Interviewer: What surface does the binder cover on this glutaredoxin domain-containing protein from Dasania marina? Here are the sequences.

Target: MTRPFKNLTPGNKMTEISIYGRADCPFCVKAVTLSKAKGYDYTFFNIIENNLTMDDLKKIIGRDVSTVPQIYKDKDYIGGYSEFEKTEIDSNS

Starting nanobody: EVQLVESGGGLVQTGDSLRLSCAASGSSGEALMMAWFRQAPGKQRELVARVIVDDSLAYADFAKVRFTISRDTAKQTVYLQMSSLRPEDTAVYYCAVLIPGYYYWGQGTQVTVSS

Predicted structure:
């Protein structure tokens, strides 16, 4: 079964990290690598494949951002890679 | 949690029109982007059209003349009006919805255009 963007994920225990960026962006690659290393459930949203400019991304984020990556945990905005690197996404009970 | 259900696909003849619909259920917020993608067997998925939160539109080159994306925010529904269909438009069409922190897509609807 092929689903190009997202598997359906039932339940509220699954945290989804969303990374908006470009595939050729070094910090976007670092954000993906960090997510894999931490075992986060993440989605990379490629702004080029969705025909989005940085101005479009500003509208989508609702903030005056000028760089990628831009990262969310669920609905909560984290920021760029520096903010993401410092964020503790705690799954321990 | 958001569920997307595409409808409106089917078998049609070259030159026909179809209107695809995608209703988002379970959403409590405004979508930041709604989009249509398509994928023919053995080919890469490609963007057809998308609309973002300020109603700015973008179309793939193949769609600019023959297809129109629109949305009804009150119904949380996105549409793709396809005109002058050709056999090369044959594909599974997927809707996708971006909400803050979540990116959802549907199971797809088949469009088959015969000569």
């Amino acid at each position: 079964m092929t689903r190009p963007f997202k598997n359906l994920t039932p339940g509220n225990k699954m945290t989804e990290i969303s990374i908006y960026g470009r595939a050729d962006c070094p910090f976007c690659v670092k954000a993906v690598t960090l997510s894999k290393a931490k075992g986060y459930d993440y989605t990379f949203f490629n702004i080029i494949e969705n025909n989005l400019t940085m101005d479009d991304l500003k509208k989508i984020i609702g903030r005056d951002v000028s760089t990628v990556p831009q990262i969310y945990k669920d609905k909560d905005y984290i920021g760029g890679y520096s903010e993401f690197e410092k964020t503790e996404i705690d799954s321990n009970s | 949690e958001v569920q997307l259900v595409e409808s409106g696909g089917g078998l049609v003849q070259t030159g026909d029109s179809l209107r695809l619909s995608c209703a988002a259920s379970g959403s409590s917020g405004e979508a930041l982007m709604m989009a249509w993608f398509r994928q023919a067997p053995g080919k890469q998925r490609e963007l057809v059209a998308r609309v973002i939160v300020d109603d700015s539109l973008a179309y793939a080159d193949f769609a600019k003349v023959r297809f129109t994306i629109s949305r009804d925010t009150a119904k949380q529904t996105v549409y793709l009006q396809m005109s002058s269909l050709r056999p090369e438009d044959t594909a599974v069409y997927y809707c996708a919805v971006l909400i803050p922190g979540y990116y959802y897509w549907g199971q797809g609807t088949q469009v088959t255009v015969s000569s």

Designer: It covers strand residues Y20 and F45, the stretch from E49 through I60, and outlying loop residues such as F5 and K75. Numbering is sequential along each chain, with no antibody scheme. Every structure and outcome here is a prediction, and none rests on binding measurements.

Interviewer: Binder Y103, in CDR3, lies against target F5 and F45 and hydrogen-bonds to N50. Does Y103W improve predicted binding?

Designer: No, it falls sharply, and the mutant has no reliable placement on the target. The larger indole may not fit where tyrosine does.

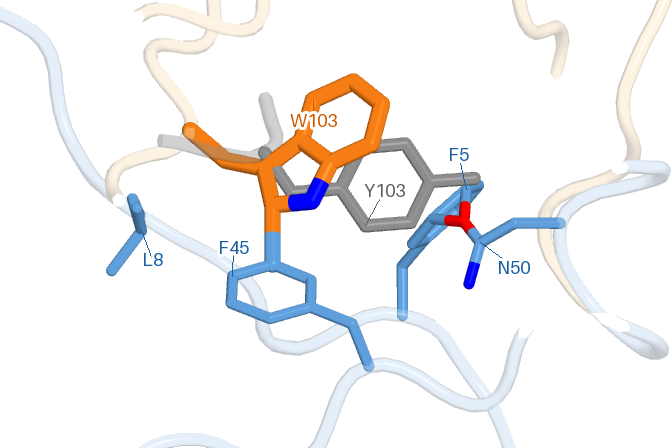
Y103W near target F5, F45 and N50, with the old side chain gray, the new one orange and target residues blue. Only one of the repeated predictions is pictured each time, with dashes for its possible hydrogen bonds; some don't hold up in repeat predictions, and the text doesn't count them.

Interviewer: Binder R50, in CDR2, forms a salt bridge with target D56, hydrogen-bonds to the N51 backbone and touches L52. Keep or cut R50Y+Y103L?

Designer: Cut; predicted binding is far worse, with no convincing pose. Tyrosine lacks arginine's charge and leucine lacks a hydroxyl, so either edit could be responsible.

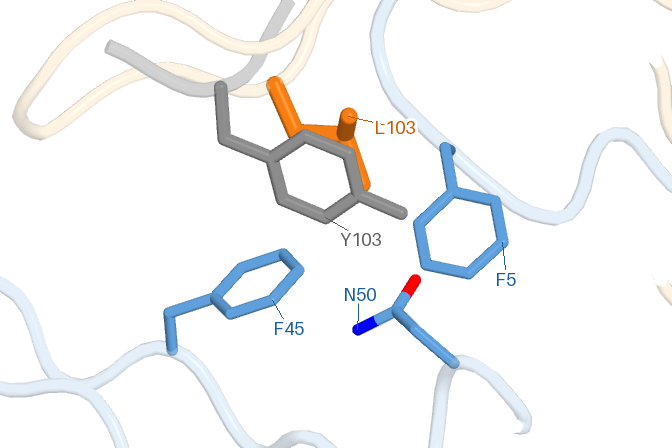
Y103L near target F5, F45 and N50.

Interviewer: In CDR3, G101 only grazes target E16, S18, Y20 and D74, while Y102 rests on K75. Does G101P+Y102F leave binding intact?

Designer: Yes, and it's predicted to improve it, so both edits carry forward. The pose shifts, and P101 makes backbone hydrogen bonds to target S18 and Y20 while contacting Y72 and K75. F102 meets target M14, D74 and K75. Proline may hold the loop in a suitable shape, though this pair can't isolate that.

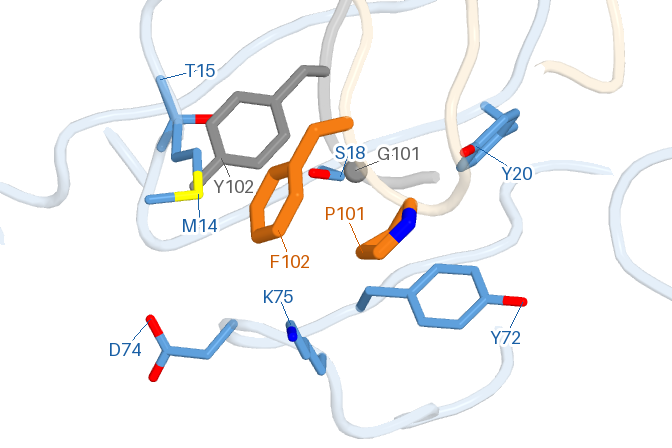
G101P+Y102F near target S18, Y20, Y72, D74 and K75.

Interviewer: Binder R50 now also bonds to the target's N50 backbone, and I52, in CDR2, touches target D56 and I60. How does R50G+I52K compare with the best design so far?

Designer: Far behind in the predictions, without a dependable pose. Glycine removes arginine's whole side chain, and lysine brings charge beside hydrophobic target I60. Both could hurt.

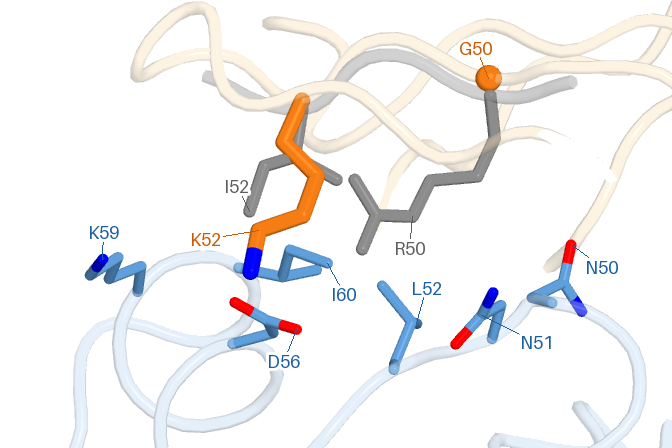
R50G+I52K overlaid on the earlier pose, near target N50, N51, D56 and I60.

Interviewer: Binder I52 has those same neighbors, and Y103 still engages target F45 and N50. Does I52L+Y103D bind better?

Designer: No, it's predicted to bind much worse, and no clear pose emerges. Short, charged aspartate seems a poor partner for the target's F45 ring, but leucine's different branching could matter too.

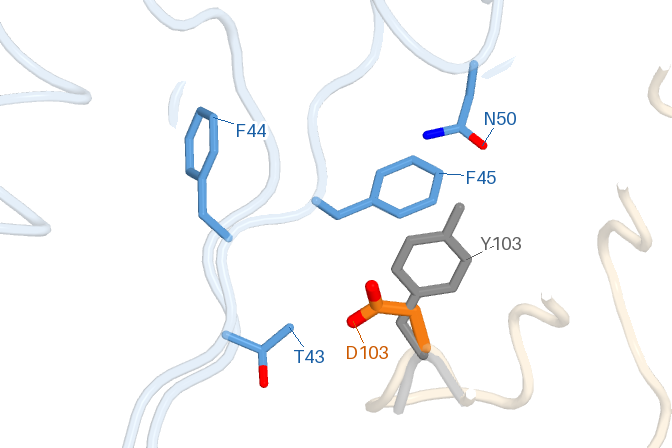
Y103D overlaid on the earlier pose, near target F45 and N50.

Interviewer: P100, in CDR3, just brushes target Y20 and I60. What's your call on P100V?

Designer: Keep; predicted binding improves, making this the best design so far. V100 sits against target I60 and Y72, and binder Y103 gains packing with N50. Valine's branched side chain probably fills this hydrophobic spot more fully.

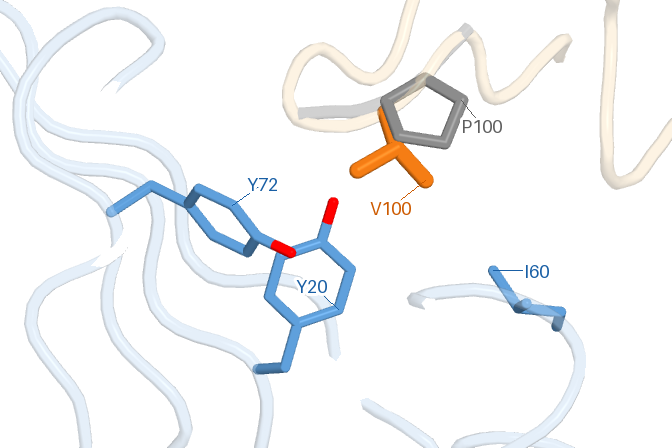
P100V near target Y20, I60 and Y72, with the old binder overlaid on the new pose.

Interviewer: In CDR2, V53 leans on target K59, and R50 links to N50, N51 and D56. Does binding survive R50L+V53R?

Designer: No, it's badly impaired in the predictions, with no trustworthy pose. Leucine can't make arginine's polar contacts, and the new arginine may repel target K59.

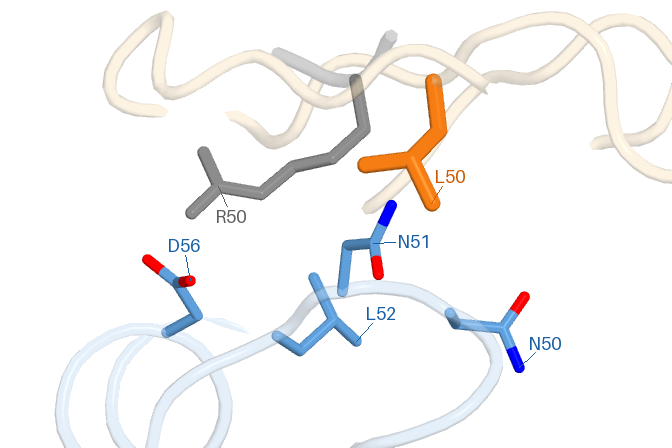
R50L near target N50, N51, L52 and D56.

Interviewer: Binder F102 now touches target E16, D74 and K75, and Y103 touches F45 and N50. Where does F102P+Y103E stand?

Designer: Far behind on predicted binding. P102 touches target T15 instead, and E103 retains only F45. Binder P101 loses its backbone bonds to S18 and Y20, and V100 leaves I60. A second consecutive proline may distort the loop, although glutamate could share the blame.

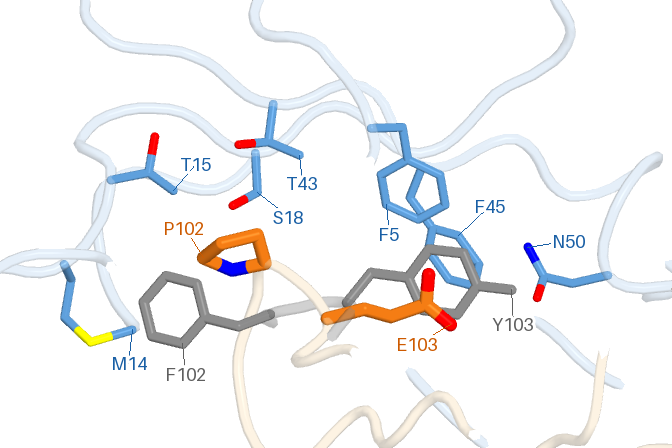
F102P+Y103E near target T15, S18, F45 and N50.

Interviewer: L32, in CDR1, contacts target I60, while Y103 packs against F45 and bonds to N50. Does L32D+Y103Q help binding?

Designer: Yes, predicted binding rises, and both edits stay. Yet D32 hardly reaches target I60, Q103 keeps only F45, and the binder's framework R45 loses its salt bridge to target E49. The contacts don't explain the gain.

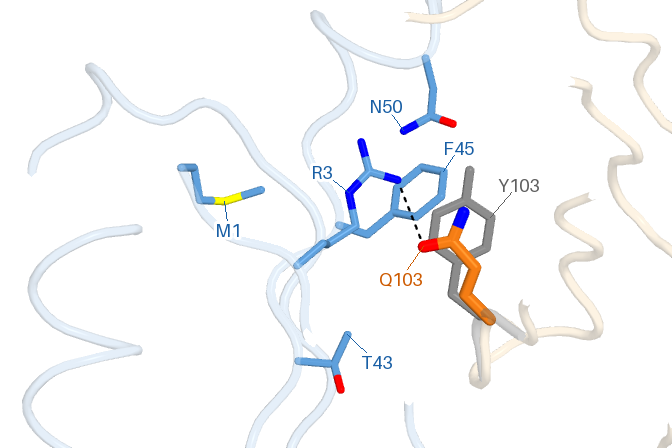
Y103Q near target R3, T43, F45 and N50.

Interviewer: In CDR2, D54 forms a salt bridge with target K59, and A58 touches N51. Keep or cut D54L+A58D?

Designer: Cut; predicted binding drops steeply. L54 has no lasting contact, binder V53 also loses target K59, and D58 still touches N51. The missing charge pair is a likely cause, though the added aspartate may contribute.

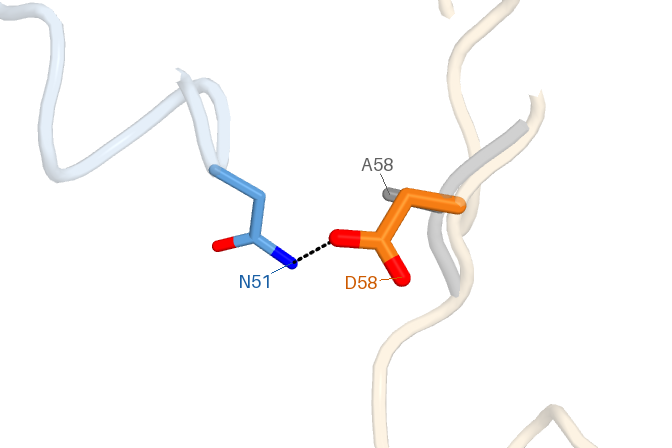
A58D beside target N51.

Interviewer: Binder P101 bonds to target S18 and Y20 through its backbone, and F102 lies by E16, D74 and K75. Does P101Q+F102Y preserve binding?

Designer: No, the predicted loss is large. Q101 still bonds to both target residues, but to Y20 no longer through its backbone. Y102 moves to target K13, M14 and T43, while binder I52 and V100 lose I60. Without proline, the loop may settle differently.

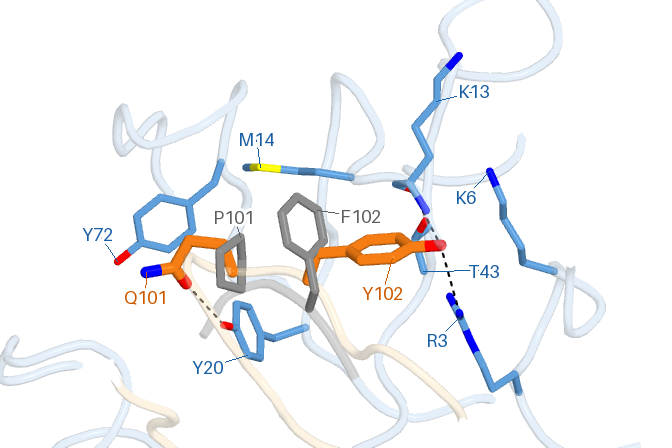
P101Q+F102Y near target K13, M14, Y20, T43 and Y72.

Interviewer: Binder I52 contacts target D56 and I60, and D54 pairs with K59. How does I52F+D54E stack up?

Designer: Behind, as modelled. The pose shifts and F52 adds target L52, but E54 finds no steady partner, and binder M33, V53 and A58 each lose a contact. The bulkier ring may displace CDR2, or the longer acid may suit target K59 poorly.

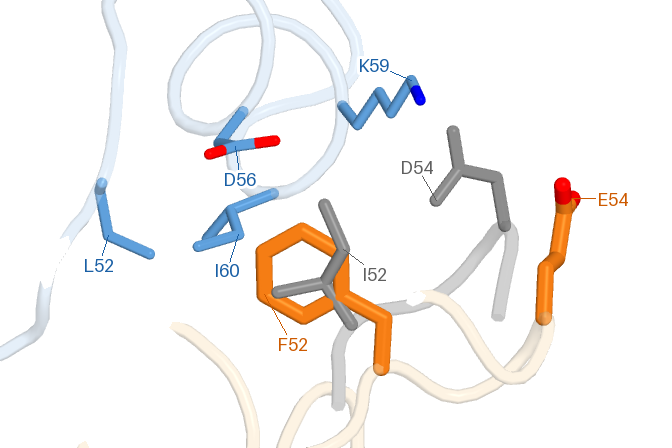
I52F+D54E near target L52, D56, K59 and I60.

Interviewer: Binder D32 skims target I60, and Y104, in CDR3, has no stable contact. Does D32L+Y104V bind better?

Designer: No, it's predicted to bind worse, even though L32 regains target I60 and Q103 gains a hydrogen bond to N50. V104 has no steady partner either, so the contacts leave this decline unexplained.

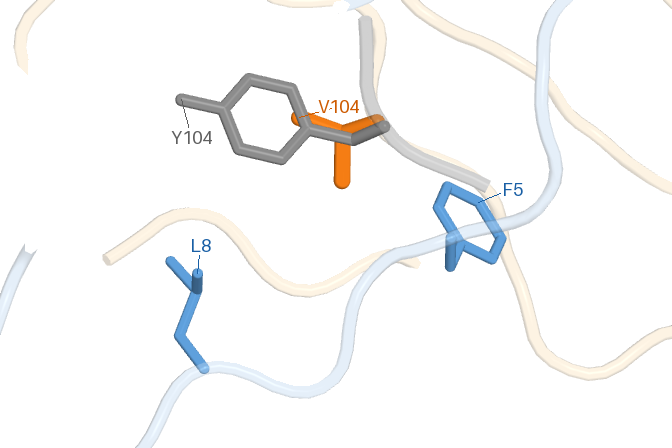
Y104V with target F5 and L8.

Interviewer: Binder R50 bonds to the target's N50 and N51 backbone and pairs with D56. L98, in CDR3, contacts target Y20 and F45. Your call on R50K+L98V?

Designer: Cut; computed binding worsens. K50 keeps the salt bridge and the bond to target N51, but loses the bond to N50. V98 reaches F45 but not Y20. Lysine's less extensive hydrogen bonding and valine's shorter reach could each cost something.

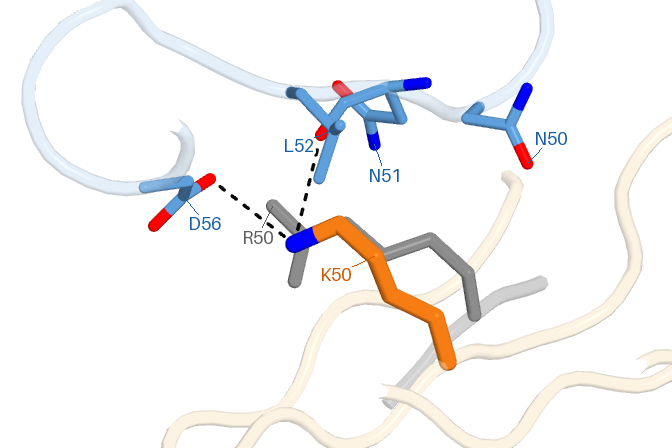
R50K near target N50, N51, L52 and D56.

Interviewer: Y59, in CDR2, grazes target N51, and binder Y104 has no regular partner. Does Y59F+Y104L leave binding intact?

Designer: Yes, it's essentially untouched in the predictions, and the best design so far stands. F59 still only grazes target N51, while L104 picks up N12. Both positions seem peripheral.

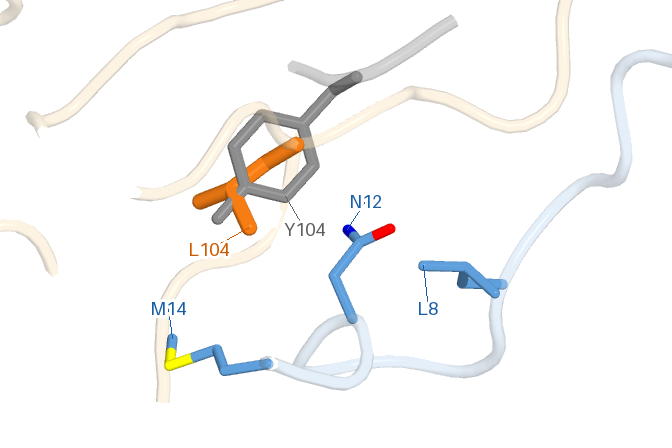
Y104L near target L8, N12 and M14.

Interviewer: Binder D32 makes slight contact with target I60, and F102 meets E16, D74 and K75. How does D32A+F102Y compare?

Designer: Roughly level on predicted binding, so neither edit is adopted. A32 touches target I60, and Y102 keeps K75. Tyrosine seems tolerable here, which points toward P101Q as the trouble in the earlier pair.

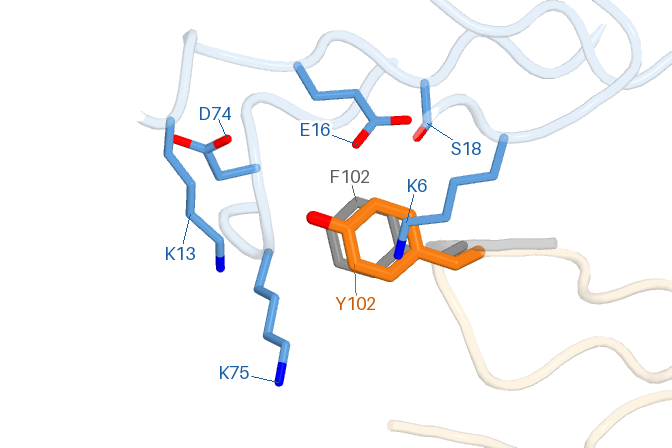
F102Y near target E16, D74 and K75.

Interviewer: Besides its backbone bonds to target S18 and Y20, binder P101 rests against Y72 and K75. Does P101G improve binding?

Designer: No, predicted binding is far weaker. The pose shifts, and G101 retains only the bond to target S18. This single edit isolates proline's contribution, which probably combines ring packing with a restrained backbone.

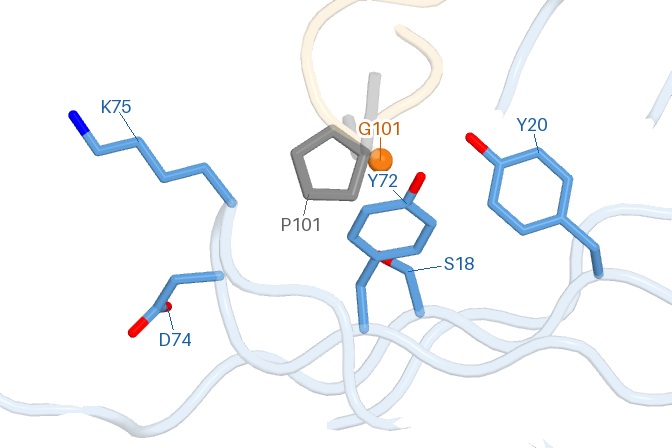
P101G near target S18, Y20, Y72, D74 and K75.

Interviewer: M33, in CDR1, touches target F45, N50 and L52, while S56, in CDR2, brushes target D56. Keep, cut or indifferent on M33V+S56T?

Designer: Indifferent; predicted binding is flat, so nothing carries forward. The pose shifts, V33 contacts target I60 instead, and T56 grazes K59. One hydrophobic contact may be compensating for others.

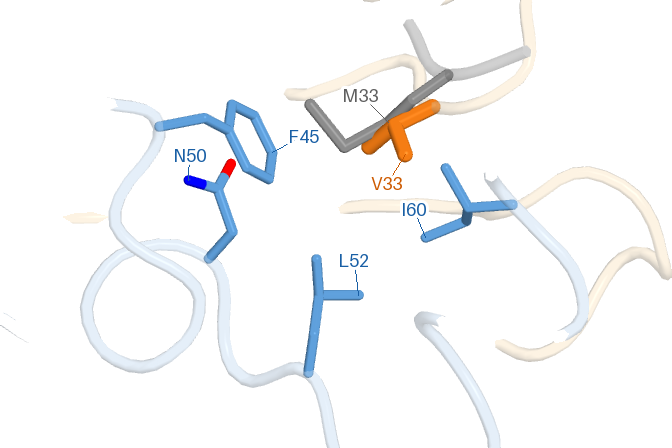
M33V near target F45, N50, L52 and I60.

Interviewer: Binder R50 engages target N50, N51, L52 and D56, and A58 touches N51. Does binding hold up with R50I+A58G?

Designer: No, it's predicted to suffer greatly. I50 scarcely reaches target N50 and L52, G58 has no steady contact, and binder M33 loses N50. Losing arginine's polar network is the likelier cause, though the edits aren't separated.

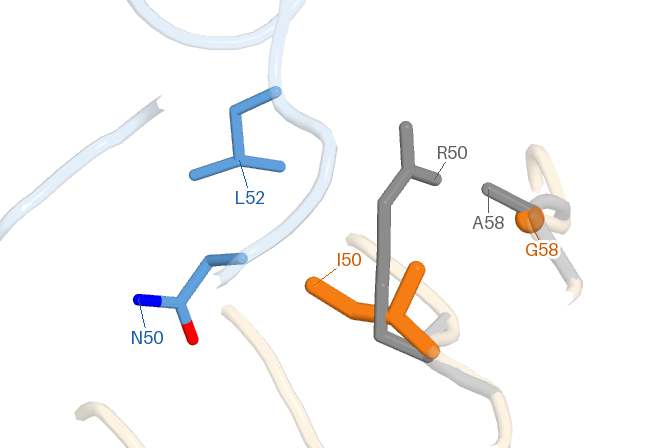
R50I+A58G near target N50 and L52, with the old binder overlaid on the new pose.

Interviewer: Which design comes out best overall?

Designer: The one carrying L32D+P100V+G101P+Y102F+Y103Q. It's predicted to bind far better than the start, with a confidently modelled interface.

Final nanobody: EVQLVESGGGLVQTGDSLRLSCAASGSSGEADMMAWFRQAPGKQRELVARVIVDDSLAYADFAKVRFTISRDTAKQTVYLQMSSLRPEDTAVYYCAVLIVPFQYWGQGTQVTVSS

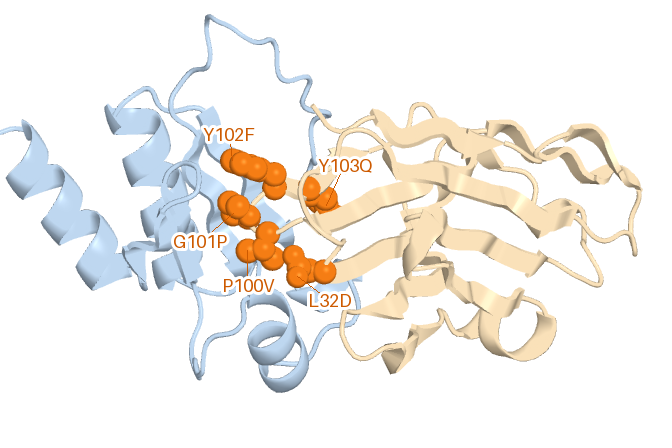
The final complex, with the target pale blue, the binder pale orange and side chains that differ from the start as orange spheres.

Interviewer: So what does this target want from a binder?

Designer: In CDR3, the predictions favor proline at 101, bonding through its backbone to target S18 and Y20, and valine at 100 against target I60, I61 and Y72. Each is supported by a single edit. Leucine at 98 covers target Y20 and F45, and either phenylalanine or tyrosine seems acceptable at 102. Glutamine at 103 and aspartate at 32 are favored as a pair, for unclear reasons.

In CDR2, they favor arginine at 50 for target D56 and the N50 and N51 backbone, isoleucine at 52 against I60, and aspartate at 54 opposite K59. Every mutant altering these fares worse, though always with a second edit present. Binder positions 33, 56 and 59 look more forgiving.

The predictions argue against removing the charge at binder 50 or 54, replacing proline at 101, and putting tryptophan at 103. Acids at 103 are also suspect. Adding contacts is no guarantee of better predicted binding, so protect the CDR2 polar network and the CDR3 backbone bonds first.